The target is a bacterial stress-response A/B barrel domain-containing protein.

Target sequence: MIRHCVFIRFKPTISPAYKAELFNEIDSLKDRLPGMAAVHIGTNVSPEEGMDKGFGDGFIVDFEDSFSRDAYLADPEHRETGARLVAAAEGGIAGILVYDLETDD

Starting binder sequence: SEPRRRRNRELLRFLRRRIPKLRRILEESGDDEVNEIWREILDKLERKVNEQEEEDAEEEEEEQ

Predicted complex (target, then binder):
């Protein structure tokens, strides 16, 4: 399984409602894209204060395999939401952290 | 396994259909930093698909 982790440092002007809108767009892709198993959306709740580097919001997508993750990356709707995420991030791309974990489940 | 192998071939065909469509969208959207990121992603995905198809073809020849 591939766990596609996306953590975002949003601009201070971005409303909670707009963050939810963008994340719900990502979640909705699982209804259409093959092998997109789950989406986990949230904020940082770690008691280790100051260790998130300002990346306080994000989501994790569970993909069945790397081909399913690649189909998501090649999707035009994902690209449109991704462009809006970059525009909402503090410093653009600099405010987005992407990390893919491969796990044995 | 046979079910996983069949799914992988279906996903390769899916990528083959989607990559050109997204390239066309990017060309029509102009040239900016975001589009450059997606172009680089598509280049990597296309190379991966090409390599996997070559591997599958070589394995089929060796089994014959």
């Amino acid at each position: 399984m591939i766990r596609h982790c996306v953590f975002i440092r949003f601009k201070p002007t971005i409303s909670p409602a707009y963050k939810a809108e963008l994340f719900n767009e990502i979640d909705s892709l699982k209804d259409r894209l093959p092998g997109m198993a789950a989406v986990h959306i949230g904020t940082n709740v770690s008691p280790e204060e100051g260790m998130d580097k300002g990346f306080g919001d994000g989501f994790i997508v569970d993909f069945e395999d790397s081909f399913s993750r690649d189909a998501y990356l090649a999707d035009p709707e994902h690209r449109e939401t991704g462009a809006r995420l970059v525009a909402a991030a503090e410093g653009g791309i600099a405010g987005i952290l992407v990390y893919d974990l491969e796990t044995d489940d | 396994s046979e079910p996983r192998r069949r799914r992988n071939r279906e996903l390769l065909r899916f990528l083959r259909r989607r990559i050109p469509k997204l390239r066309r969208i990017l060309e029509e959207s102009g040239d900016d930093e975001v589009n450059e990121i997606w172009r680089e992603i598509l280049d990597k995905l296309e190379r991966k698909v090409n390599e996997q198809e070559e591997e599958d073809a070589e394995e089929e020849e060796e089994e014959q």

Nothing here has been measured: all structures and binding outcomes are computed predictions.

The first variant puts leucine in place of the binder's Arg7, which forms salt bridges with the target's Glu64 and Asp65, and tyrosine in place of Asn8, which rests on the target's Phe67. If the binder takes on both, its engagement will likely be impaired. The model finds no reliable placement, perhaps because the salt bridges are forfeited, and the starting design remains the running best.

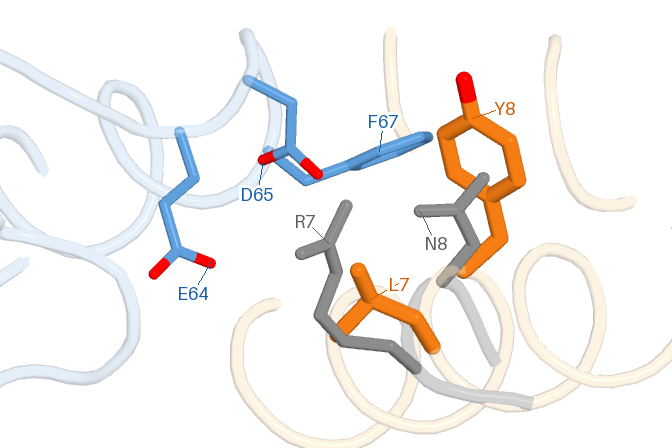
Leucine and tyrosine replace Arg7 and Asn8 near target Glu64, Asp65 and Phe67, with old side chains gray, new ones orange and target residues blue. Only one of the repeated predictions is pictured each time, with dashes for its possible hydrogen bonds; the discussion ignores those that don't recur across predictions.

Leucine in place of Asn8 changes that neighbor of target Phe67 alone. For this variant, we'd expect weaker binding than the running best's. Its placement is uncertain, suggesting that a greasier side chain is not enough, even beside an aromatic ring.

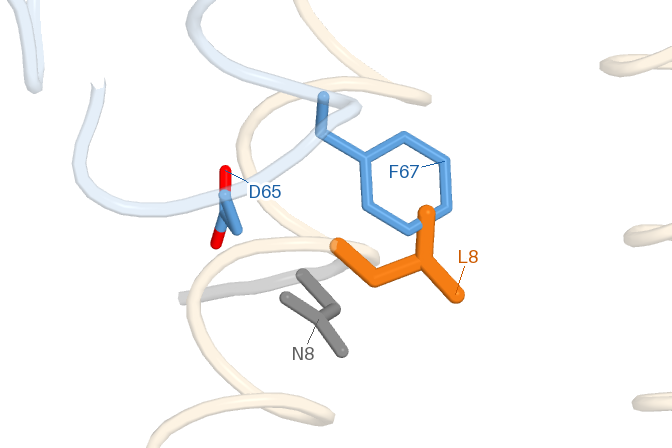
Leucine replaces Asn8 near target Asp65 and Phe67.

Next come isoleucine in place of Leu11, tyrosine in place of Arg18 and valine in place of Trp38. On the target, the leucine touches Pro34 and Phe67, the arginine pairs with Asp75 near Arg32, and the tryptophan covers His78, Arg79 and Gly82. This variant should bind less tightly, by prediction. No dependable complex emerges; losing the broad indole ring is one possible cause.

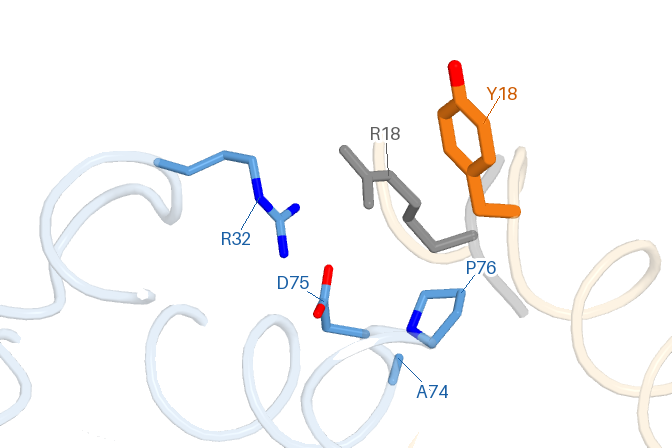
Tyrosine replaces Arg18 near target Arg32, Ala74, Asp75 and Pro76.

Tyrosine in place of Leu12, glutamine in place of Leu26 and alanine in place of Val34 alter residues lying against the target's Phe67, Arg79, and Ala83 and Val86, respectively. The predicted outcome against the running best is a loss. The new contacts are unresolved, though reduced hydrophobic packing may contribute.

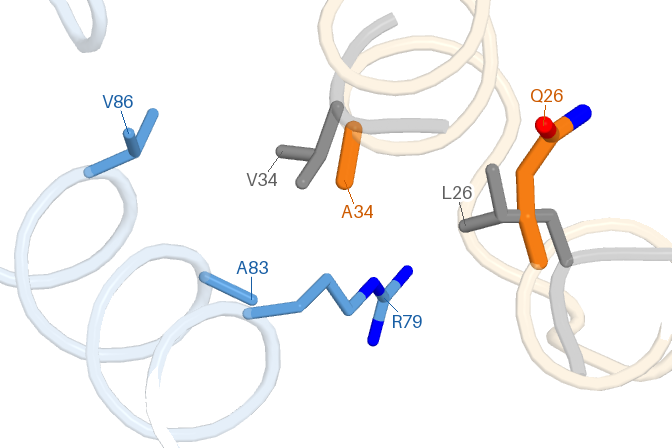
Alanine and glutamine replace Val34 and Leu26 near target Arg79, Ala83 and Val86.

Arginine in place of Asn8, on target Phe67, comes with glutamate in place of Lys21, which has no lasting contact. Given these mutations, the model would expect improved binding, and both are carried forward. Arg8 still lies on Phe67, while Glu21 grazes target Pro76. Arginine can stack on aromatic rings and may suit the acidic surroundings, but either mutation could be responsible.

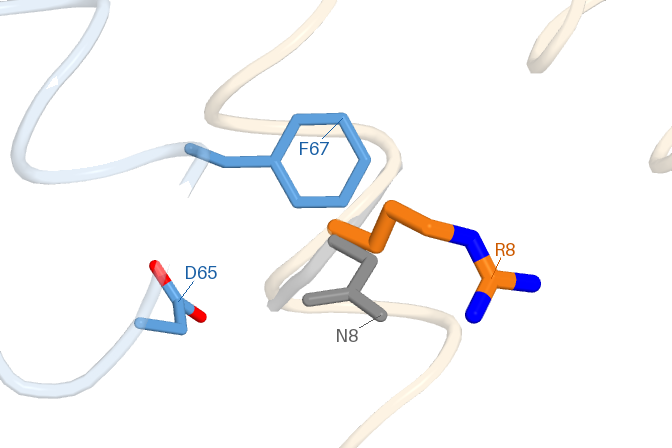
Arginine replaces Asn8 near target Asp65 and Phe67.

Another variant has valine in place of Ile19, aspartate in place of Glu33 and valine in place of Asn35. The originals respectively brush the target's Ala74, touch its Ile93 and hydrogen-bond to its Arg79. If the binder takes these on, engagement is predicted to suffer. No placement is convincing, possibly because valine's side chain cannot supply that hydrogen bond.

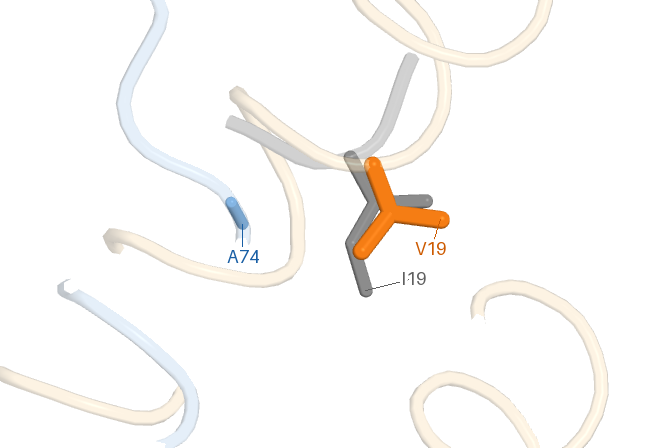
Valine replaces Ile19 near target Ala74.

Glutamate in place of Arg8 and methionine in place of Gln52 change two residues resting on target Phe67. Here we'd expect far weaker binding than the running best's. The geometry is unresolved, but a negative charge near the target's Glu64 and Asp65 could be repelled.

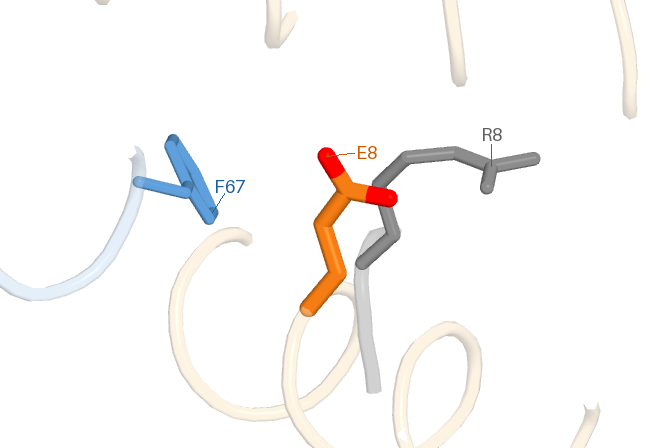
Glutamate replaces Arg8 near target Phe67.

Isoleucine in place of Leu15 is paired with arginine in place of Lys48. On the target, the leucine touches Asp70 and Ala71; the lysine touches Phe67, hydrogen-bonds to Ser66 and pairs with Asp70 near Arg69. This variant should bind far more tightly, the model predicts, and becomes the running best. Ile15 additionally reaches Phe67, Arg48 keeps the salt bridge, and the binder's Leu45 gains target Leu73 and Ala74. The helices may seat more snugly, though neither mutation is tested alone.

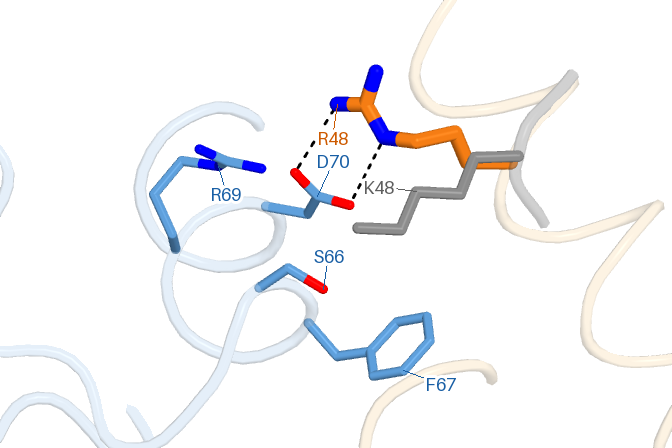
Arginine replaces Lys48 near target Ser66, Phe67, Arg69 and Asp70.

Isoleucine in place of Leu26 reshapes a side chain lying against target Arg79. The predicted outcome is a wash, so leucine stays. Ile26 only skims Arg79; elsewhere, a hydrogen bond gained to target Ser66 may offset packing lost on target Leu73.

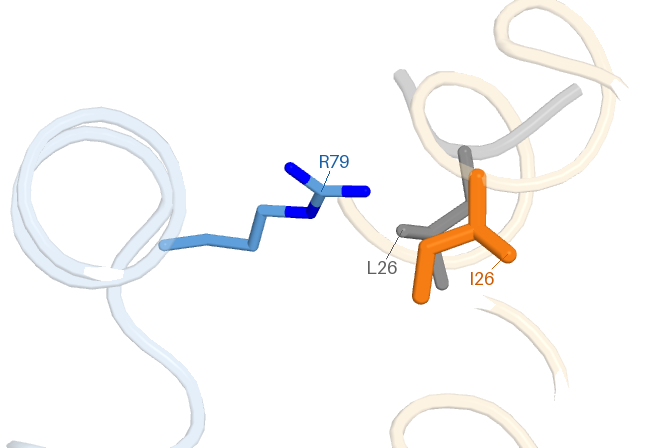
Isoleucine replaces Leu26 near target Arg79.

Isoleucine in place of Leu11 now accompanies leucine in place of Phe14 and phenylalanine in place of Trp38. The first two originals cover the target's Leu33, Pro34, Phe67 and Ala71, and the tryptophan its His78 and Arg79. Given these mutations, the model would expect greatly diminished binding. The binder shifts: Ile11 meets target Glu64, Leu14 keeps only Pro34, and Phe38 trades His78 for target Leu73. Shrinking two aromatic residues may unseat it.

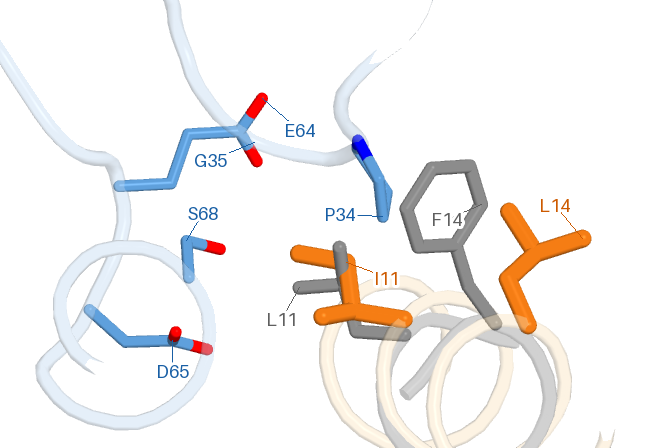
Isoleucine and leucine replace Leu11 and Phe14 near target Pro34, Glu64 and Asp65.

Isoleucine in place of Leu11 is also tried with serine in place of Arg18 and glutamate in place of Ser29. On the target, the leucine touches Pro34 and Phe67, the arginine touches Ala74 near Arg32, and the original serine brushes Arg79. With all three, predicted engagement is enhanced, making this the running best. Ile11 and Ser18 retain the packing, while Glu29 forms a salt bridge with Arg79, albeit near target Glu80. That bridge and relief of repulsion from Arg32 may outweigh some packing lost elsewhere.

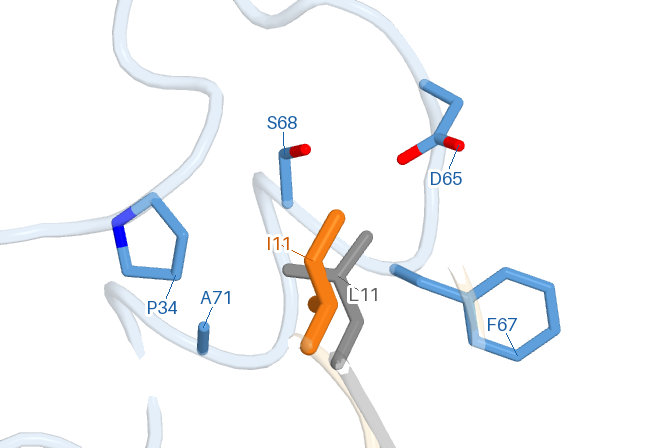
Isoleucine replaces Leu11 near target Pro34, Phe67 and Ala71.

Isoleucine in place of Leu45 alters a residue spanning the target's Asp70, Leu73 and Ala74. For this variant, we'd expect stronger binding than the running best's, and the mutation is kept. Ile45 touches only Asp70, so the contacts do not explain the gain.

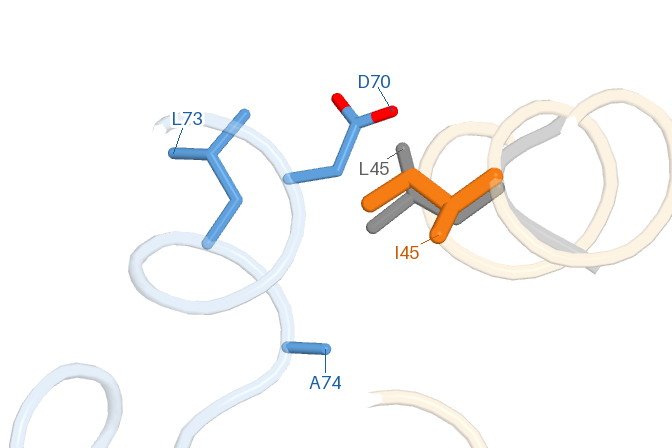
Isoleucine replaces Leu45 near target Asp70, Leu73 and Ala74.

Leucine in place of Phe14 and phenylalanine in place of Trp38 return as a pair. Phe14 covers the target's Leu33 and Pro34, and Trp38 its Leu73, His78 and Arg79. The variant is expected to bind less tightly than the running best. Leu14 loses Leu33 and Phe38 loses Leu73, suggesting that the smaller side chains cannot span these patches.

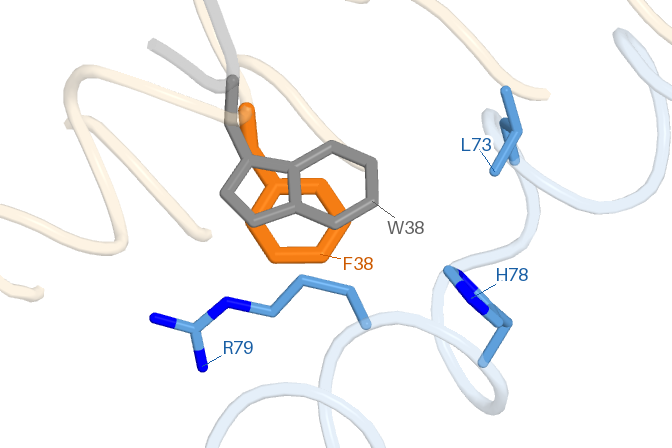
Phenylalanine replaces Trp38 near target Leu73, His78 and Arg79.

Phenylalanine in place of Ser18, which touches target Ala74, comes with isoleucine in place of Trp38, which covers target Leu73, His78 and Arg79. The computed outcome is a loss. Phe18 leans on target Pro76 instead, and Ile38 scarcely reaches Arg79. The missing indole is again a plausible cause.

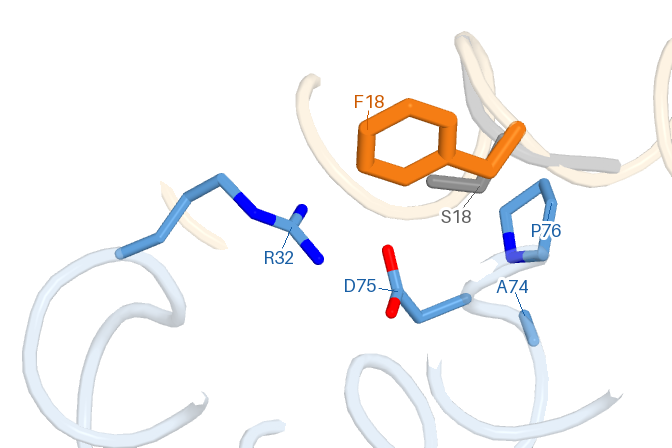
Phenylalanine replaces Ser18 near target Arg32, Ala74, Asp75 and Pro76.

Asparagine in place of Glu36 removes a binder charge with no persistent target partner. Given this mutation, the model would expect essentially unaltered binding, and it is not adopted. Asn36 finds no partner either, which probably explains the indifference.

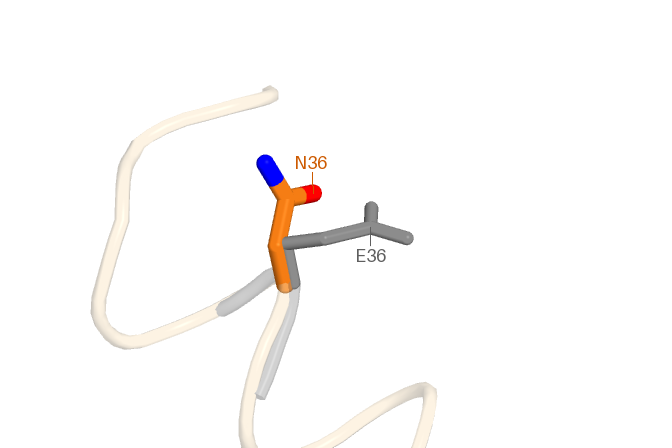
Asparagine replaces Glu36, with no target residue near enough to draw.

Leucine in place of Ile37 changes a residue in glancing contact with target Ile93. If the binder takes it on, modelled engagement will likely be preserved; the running best stands. Leu37 makes equally faint contact, so branching seems to matter little here.

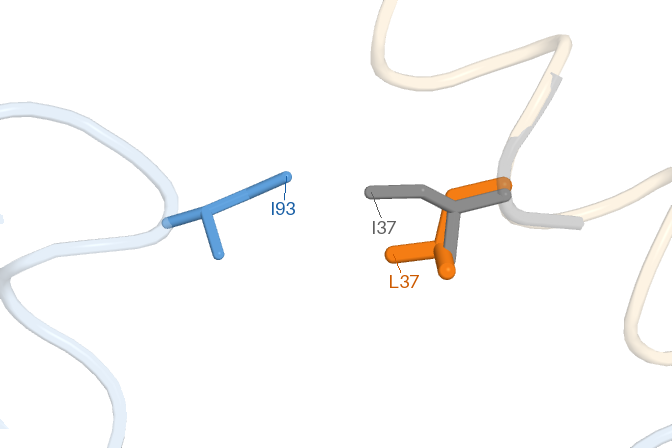
Leucine replaces Ile37 near target Ile93.

Arginine in place of Lys44, which lacks a stable contact, joins leucine in place of Phe14 and phenylalanine in place of Trp38, the residues covering target Leu33, Pro34, Leu73, His78 and Arg79. We'd expect weaker binding than the running best's. Contacts with Leu33 and Leu73 again disappear, and Arg44 engages nothing that might compensate.

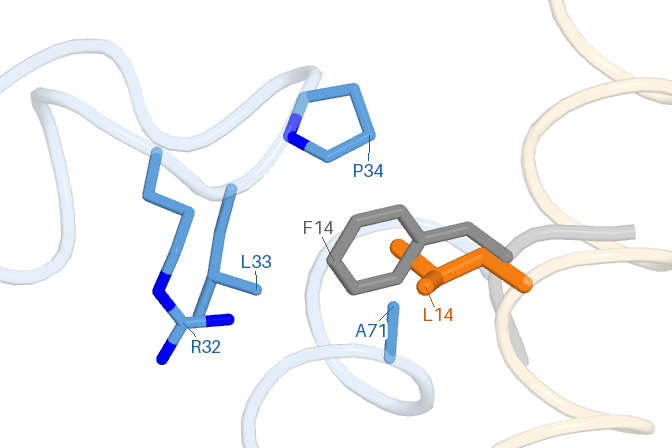
Leucine replaces Phe14 near target Arg32, Leu33, Pro34 and Ala71.

Glutamate in place of Arg4, which has no regular partner, accompanies phenylalanine in place of Leu12, which touches target Phe67. The variant should bind about as well as the running best, by prediction, and is not retained. Phe12 keeps the contact; the binder's Val49 gains Phe67 as Ile15 loses it, perhaps an even exchange.

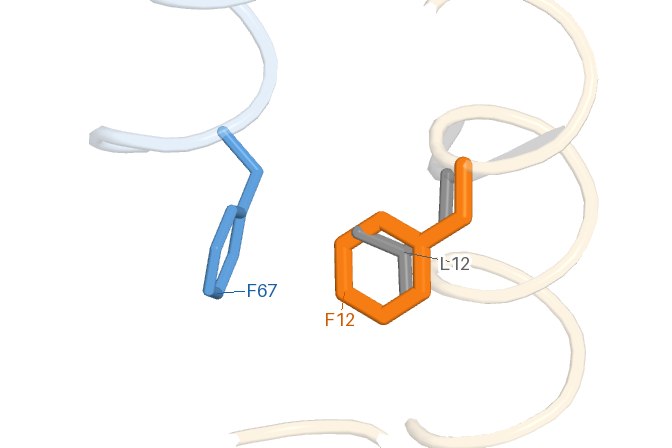
Phenylalanine replaces Leu12 near target Phe67.

The best design overall carries Arg8, Ile11, Ile15, Ser18, Glu21, Glu29, Ile45 and Arg48. It is predicted to bind far better than the starting design, with a confidently modelled interface.

Final binder sequence: SEPRRRRRREILRFIRRSIPELRRILEEEGDDEVNEIWREILDKIERRVNEQEEEDAEEEEEEQ

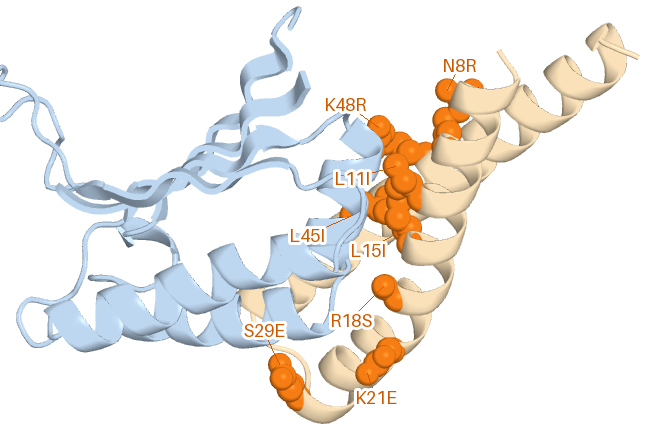
The final complex shows the target in pale blue, the binder in pale orange and the mutated side chains as orange spheres.

The predictions favor a binder that surrounds the target's Phe67 with Arg8, Ile11, Leu12, Ile15 and Gln52, and lays aliphatic side chains at positions 22, 42 and 45 along the target's Asp70 to Arg79 stretch. They favor large aromatics too: Phe14 over target Leu33 and Pro34, and Trp38 over target Leu73, His78 and Arg79. Isoleucine is preferred to leucine at binder position 45, the only gain traced to a single mutation.

The favored polar residues complement the target. The binder's Arg7 and Arg48 pair with target Glu64 and Asp70, its Glu29 and Asn35 engage target Arg79, and small, neutral Ser18 avoids a positive charge near target Arg32. The predictions discourage shrinking Phe14 or Trp38, making positions 7 or 35 hydrophobic, and placing glutamate at position 8, though all were tried only alongside other mutations; leucine at position 8 is disfavored on its own.